# A nanobody against a carp pyrin domain-containing protein

An arginine on a helix marked the site on this target, a pyrin domain-containing protein from Cyprinus carpio. In the starting model, the nanobody's framework held it by both side chain and backbone. All structures here were computed, and the effect of each swap was inferred from those predictions rather than measured.

Target sequence: MAYVSEQHLAALDDLDTDKLKRFKWRLKNHYCLSSAALEKADAPDTVDLMMKRFGPEEAVKISVEILRKMNQNHVAEQLEDKHKQTGNRLMLKLSL

Starting nanobody: EVQLVESGGGLVQAGGSLRLSCVASGITLGDHYNAWYRQPPGNERDWVATIYDGGTEDADSVKGRFTVSRDNAKNTLYLQMNSLEPEDTATYYCWDSLQRIWGQGTLVTVSS

Here is the predicted structure of the unmutated complex.
Amino acid sequence: MAYVSEQHLAALDDLDTDKLKRFKWRLKNHYCLSSAALEKADAPDTVDLMMKRFGPEEAVKISVEILRKMNQNHVAEQLEDKHKQTGNRLMLKLSL
Amino acid sequence: EVQLVESGGGLVQAGGSLRLSCVASGITLGDHYNAWYRQPPGNERDWVATIYDGGTEDADSVKGRFTVSRDNAKNTLYLQMNSLEPEDTATYYCWDSLQRIWGQGTLVTVSS
């Protein structure tokens, strides 16, 4: 599920092939997401793998951390800001 | 000392139910999100369910079968597991997002 994943995908879609490869390397080596599926994963596959392993909140938090370590600070900032906005809407919706 | 202690695991037949508990001490649950993860034998630890003030989110593999809840007065996180399947066999861990800590885990074994 669903709309959190769209914000997350948008951030990874901003990465070219080389940057996505470096992103995945940090997932494998620093966050222990080691699978054969990750080696072949494009951006949507990577989001799905992260969602499965970490869940919606941690997946975004980890991506922000990795993007910052890669000096992709604008992308990281946009993802973090949009995630807060999406979280606010989800919180309002679910509090009914 | 900060601690999360899971309990309620055990052996159950497929189709059965269990309720897991996670009691926190040294920290207050509920000011942020808390989650359950599980680690099947020989596999990586995977997300199960998350609770925050506005609601819950469940992994697709457990949706409709598991319910996460939180009793802030008792500082306790719960996972109600219904319609258990052998694939649910795992050690279940409680997670606190603020302290970024795990409990010791409680083993759930689902026999066919």

Numbering is sequential along each chain, not by an antibody scheme. The arginine, target R53, formed salt bridges with binder E44 and D46, while binder Y37 and W47 rested against target F54. Nearby, CDR1 and CDR3 met an acidic pair, target E57 and E58. Each variant was built on and compared with the template, the best design so far, initially the starting nanobody. Every swap was in the binder.

## The loops around the acidic pair

The predicted affinity conferred by Y52K, in CDR2, trailed the template's by far. The tyrosine had only grazed target E57. Lysine might seem a natural partner for that glutamate, but the variant could not be placed reliably on the target.

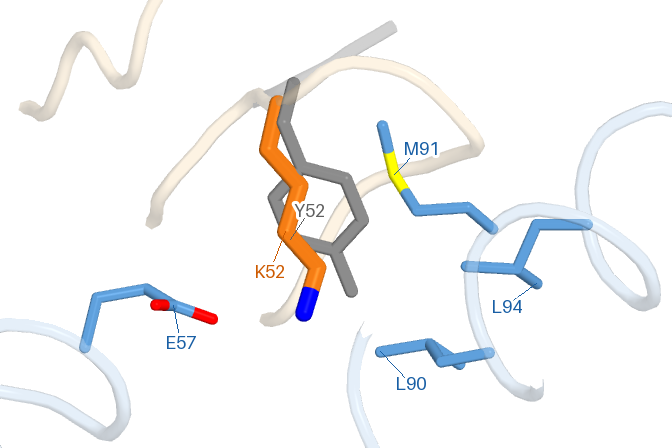
Y52K laid onto the template's pose near target E57, L90 and M91, with the old side chain gray, the new one orange and target residues blue. Only one of the repeated predictions is pictured each time, with dashes for its possible hydrogen bonds; some don't hold up in repeat predictions, and the text doesn't count them.

With Y33K and Y52V in place, the target was predicted to be engaged far worse. Y33, in CDR1, had lain against target E57 and E58 and hydrogen-bonded to the latter. No dependable pose emerged, and because both rings went together, neither swap could be blamed alone.

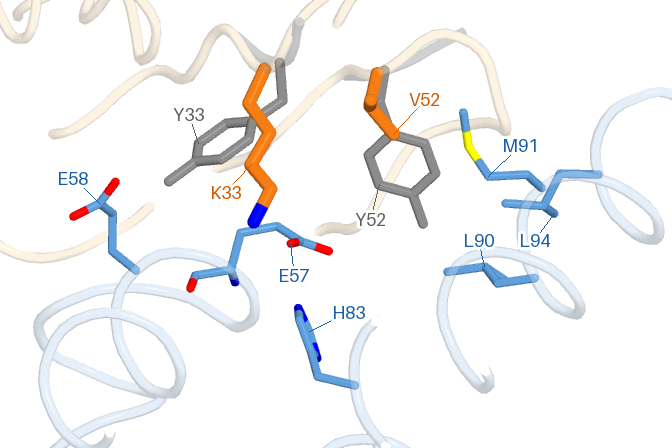
Y33K and Y52V laid onto the template's pose near target E57, E58 and M91.

Once Y33F and D53A were made, the modelled interaction was undermined, and the pose became uncertain. Phenylalanine lacked the hydroxyl for a hydrogen bond to target E58, while alanine replaced a CDR2 aspartate that had brushed target M91. Either could have mattered.

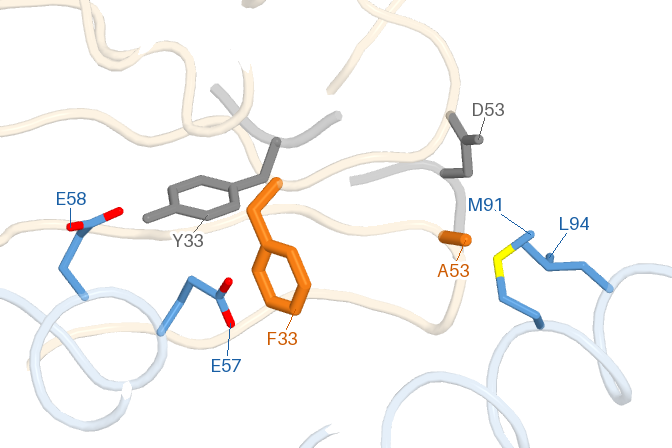
Y33F and D53A with target E57, E58 and M91.

Y33R alone was expected to lower affinity sharply. It removed the tyrosine's contacts with target E57 and E58 and gave no credible pose. Opposite charge was apparently not enough to suit this position.

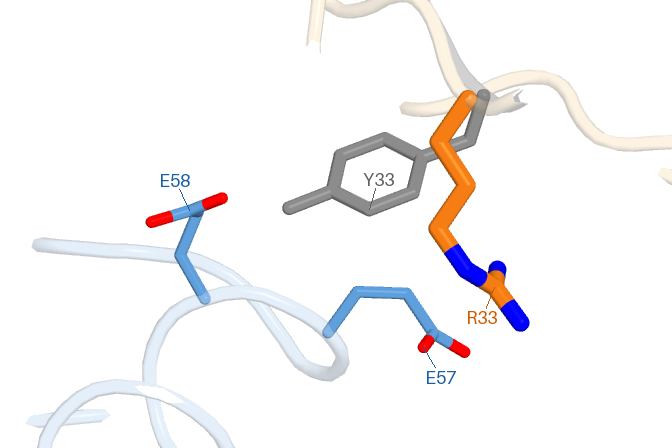
Y33R laid onto the template's pose near target E57 and E58.

Next came Y52K with G54N, which tended to worsen predicted binding greatly. Binder G54 had skimmed target L90 and L94, and the variant's placement was unresolved. Asparagine thus failed to rescue the lysine beside target E57.

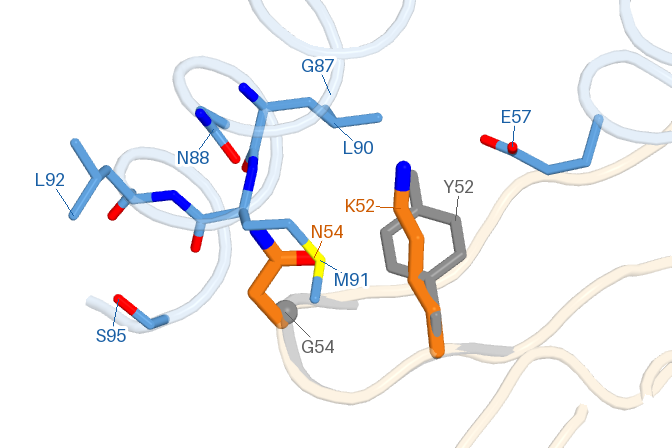
Y52K and G54N laid onto the template's pose near target E57, N88, L90 and M91.

The S97R variant showed far poorer predicted binding. This CDR3 serine had sat at the fringe of target E58 and K61. Arginine may have been too large, or repelled by the lysine, though no trustworthy pose was available to tell.

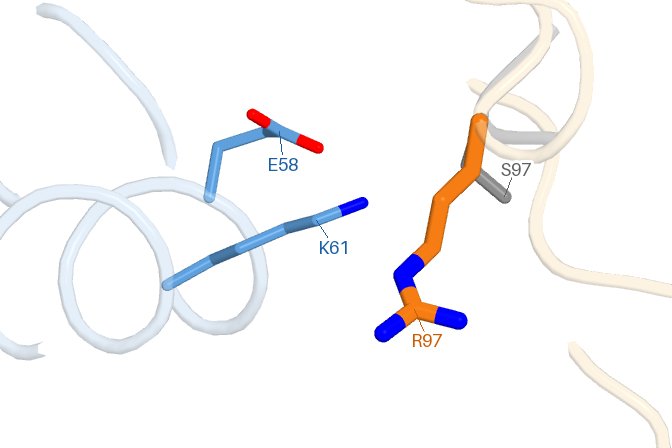
S97R laid onto the template's pose near target E58 and K61.

## CDR2 and CDR3 at the edges of the site

The computed affinity conferred by D53F fell below the template's. Aspartate had made only glancing contact with target M91, and an aromatic ring can pair well with methionine. Yet the variant found no convincing pose, and the contacts did not explain why.

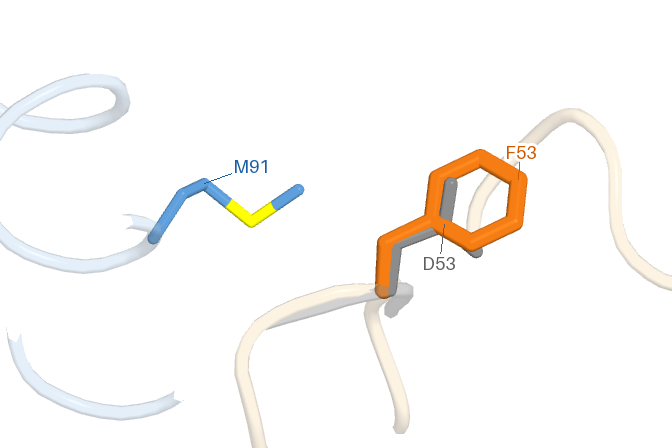
D53F laid onto the template's pose near target M91.

With D53P in place, the target was predicted to be engaged about as well as before. Proline settled against target M91 more closely than aspartate had, suggesting that the charge was dispensable in this pose. With no gain, the swap was not kept.

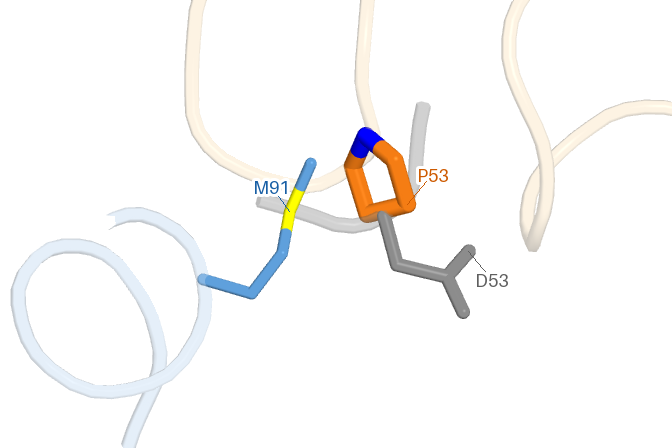
D53P with target M91.

Once T56L and R100F were made, the modelled interaction was severely weakened, leaving no reliable pose. Binder T56 had lacked any lasting contact, whereas R100, in CDR3, had formed a salt bridge with target E58 despite lying near target K61. Losing that bridge was a plausible cause, but was not tested alone.

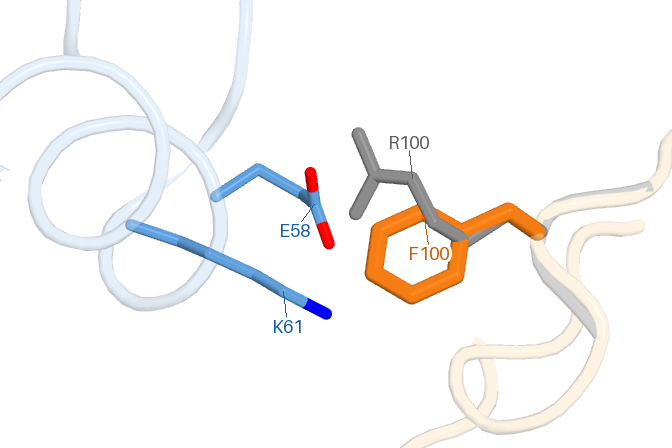
R100F laid onto the template's pose near target E58 and K61.

E57I in the binder was expected to raise affinity. This CDR2 glutamate had rested on target P56, while isoleucine leaned on target M1, and binder Y33 stopped packing against target E58. A nonpolar side chain probably suited these neighbours better, and it removed a negative charge near an acidic surface. The variant became the template.

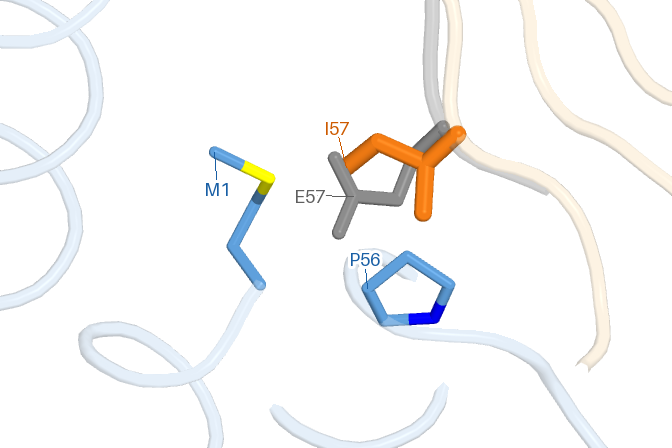
Binder E57I with target M1 and P56.

Then came Y52N with S97N, which tended to worsen predicted binding. In the new template, binder Y52 lay against target E57 and hydrogen-bonded to it, but N52 met target M91 instead. Position 97 stayed marginal, with asparagine grazing target E58 as well as K61, so the lost tyrosine seemed the likelier cause.

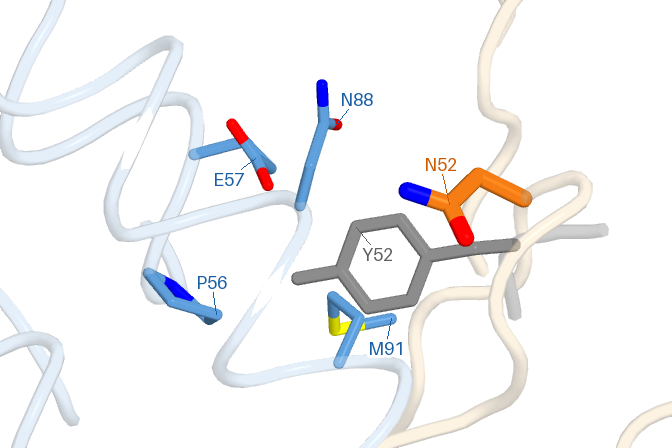
Y52N with target P56, E57, N88 and M91.

The Y52E and G54I variant showed poorer predicted binding. Isoleucine nestled against target M91 and L92, where glycine had offered little. However, binder E52, though touching M91, brought a negative charge close to target E57, and binder W95 lost its packing on target E58. These costs may have outweighed the new hydrophobic contact.

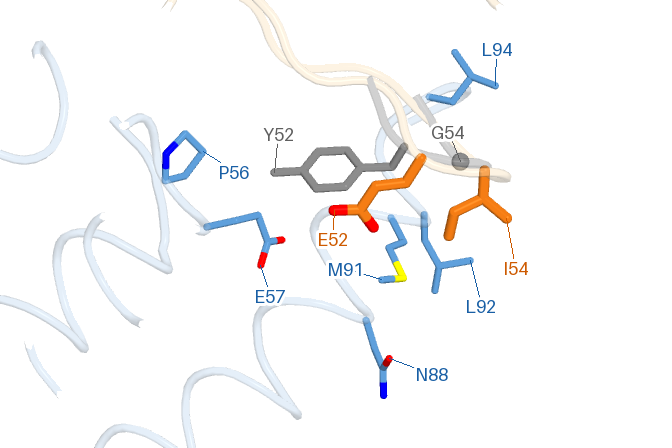
Y52E and G54I with target E57, M91 and L92.

The predicted affinity conferred by Y52F and G54R lagged far behind the template's, and the pose was doubtful. Phenylalanine could not make tyrosine's side-chain hydrogen bond to target E57, and arginine put bulk and charge where glycine had skimmed target M91 and L94. Their effects could not be separated.

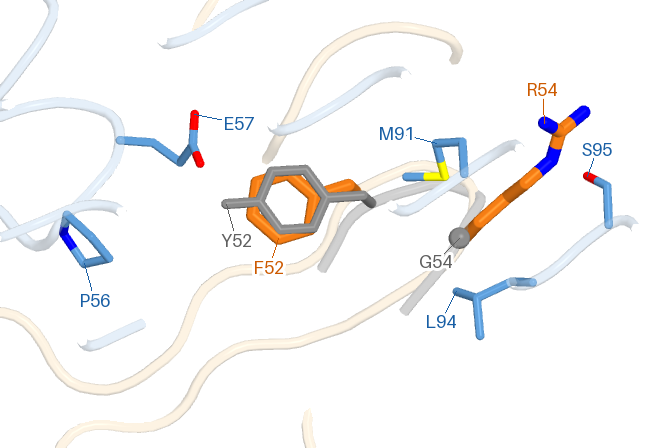
Y52F and G54R with target E57, M91 and L94.

With I57Y and S97Y in place, modelled engagement was far worse. Binder I57 had leaned on target M1, and S97 had just reached target K61. Either new ring might have been too bulky, but the variant gave no dependable pose.

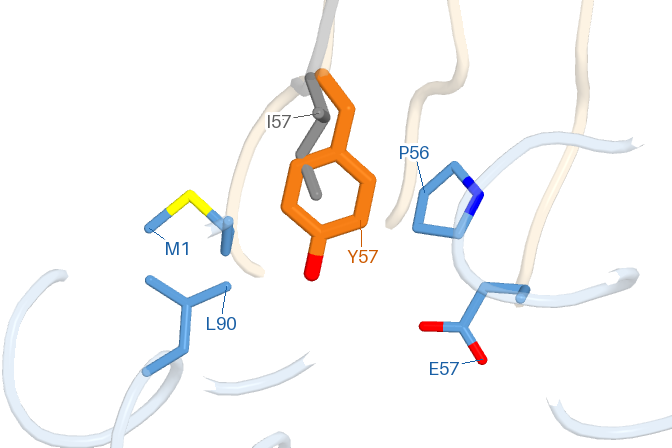
I57Y laid onto the template's pose near target M1, P56, E57 and L90.

## CDR1 and its neighbouring loops

Once Y33P was made, the predicted interaction was greatly strengthened. Proline gave up the hydrogen bond to target E58, stayed against target E57 and reached N88 in a target loop. The pose shifted: binder G30 gained a backbone hydrogen bond to N88, Y52 also met that asparagine, and T50 met target P56, while W47 lost its backbone bond to target K52. The compact, rigid proline probably allowed this new seating. The variant became the template, carrying E57I with it.

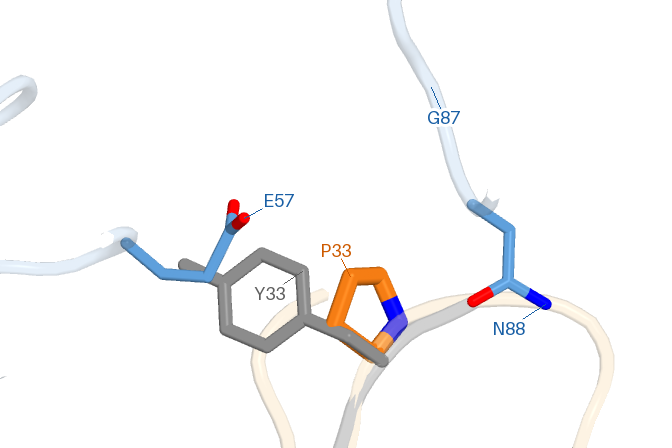
Y33P with target E57, G87 and N88, the old binder laid onto the new pose.

H32K was expected to lower affinity steeply. The CDR1 histidine had only brushed target N88, lysine kept no consistent contact, and binder R100 stopped packing against target K61. These small changes did not explain so large a loss, though histidine may have supported the loop's shape.

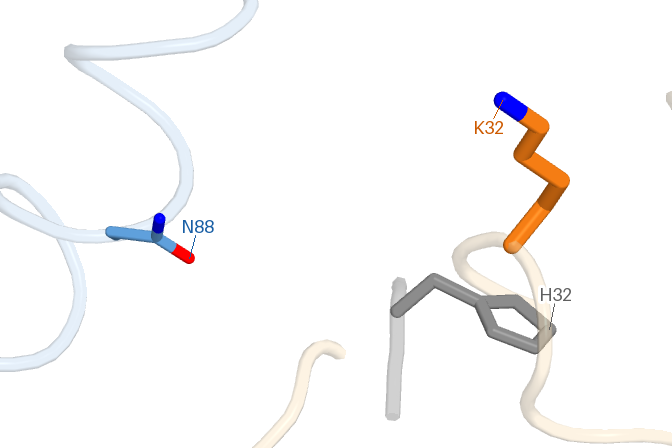
H32K with target N88.

D53S with Q99K tended to worsen predicted binding greatly, with no reliable pose. Since the shift, binder D53 had held target N88 through packing and hydrogen bonds, including between backbones, while Q99 had no stable partner. A formerly replaceable aspartate may have become important, although the added CDR3 lysine could also have been responsible.

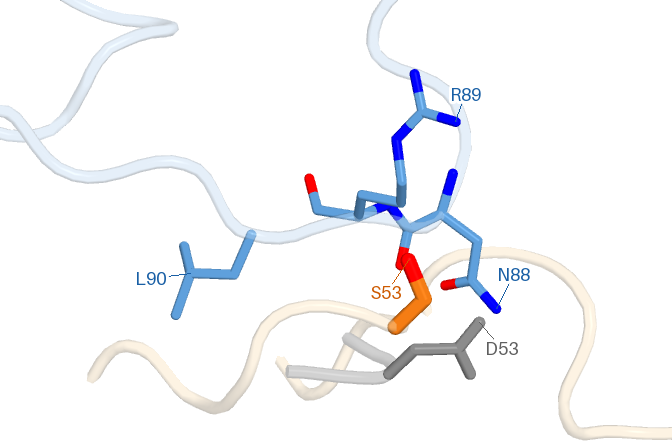
D53S laid onto the template's pose near target N88, R89 and L90.

The G30Q and W95H variant showed better predicted binding. Glutamine kept glycine's backbone hydrogen bond to target N88. In CDR3, tryptophan had covered target E57 and E58, whereas the smaller histidine met only E58. The contacts did not explain the gain or single out either swap, and both were kept.

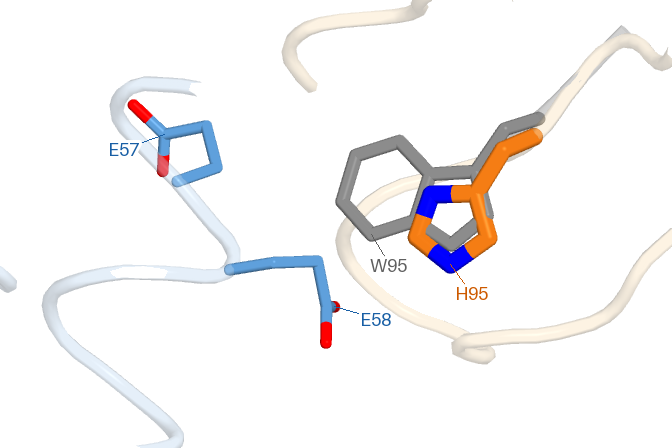
W95H with target E57 and E58.

## The whole interface

The best design combined G30Q, Y33P, E57I and W95H. It was predicted to bind far better than the starting nanobody, with a confidently modelled interface.

Final nanobody: EVQLVESGGGLVQAGGSLRLSCVASGITLQDHPNAWYRQPPGNERDWVATIYDGGTIDADSVKGRFTVSRDNAKNTLYLQMNSLEPEDTATYYCHDSLQRIWGQGTLVTVSS

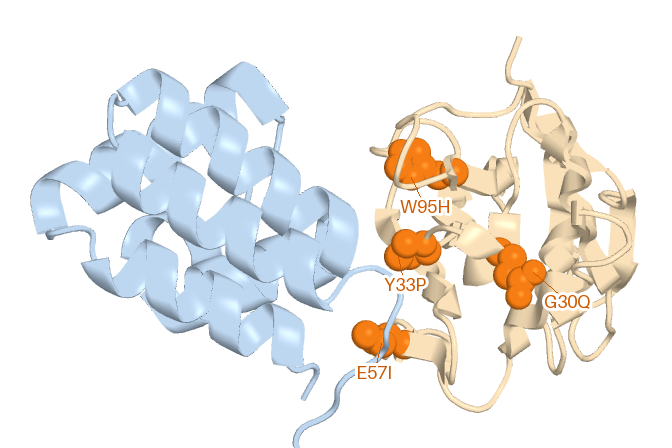
The final complex, with the target pale blue, the binder pale orange and side chains that differ from the start as orange spheres.

The predictions favored a binder spanning the target's helical R53 to E65 region and its N88 loop. In the framework, acidic E44 and D46 met target R53, and aromatic Y37 and W47 covered target F54, although none of these was varied.

In the binder's loops, they favored proline at 33 and tyrosine at 52, both against target E57 and N88, with aspartate at 53 hydrogen-bonding to N88. Aliphatic isoleucine at 57 suited target P56 and L90. The favored CDR3 had histidine at 95 against target E58, a small serine at 97, and arginine at 100 bridging to target E58 and E65.

The predictions argued against replacing binder Y52, and against lysine at 32 or 52, arginine at 33 or 97, and phenylalanine at 53, each in the template where it was tried. Despite the site's glutamates, every variant that added a lysine or arginine was predicted to bind far worse, suggesting that fit mattered more than extra positive charge.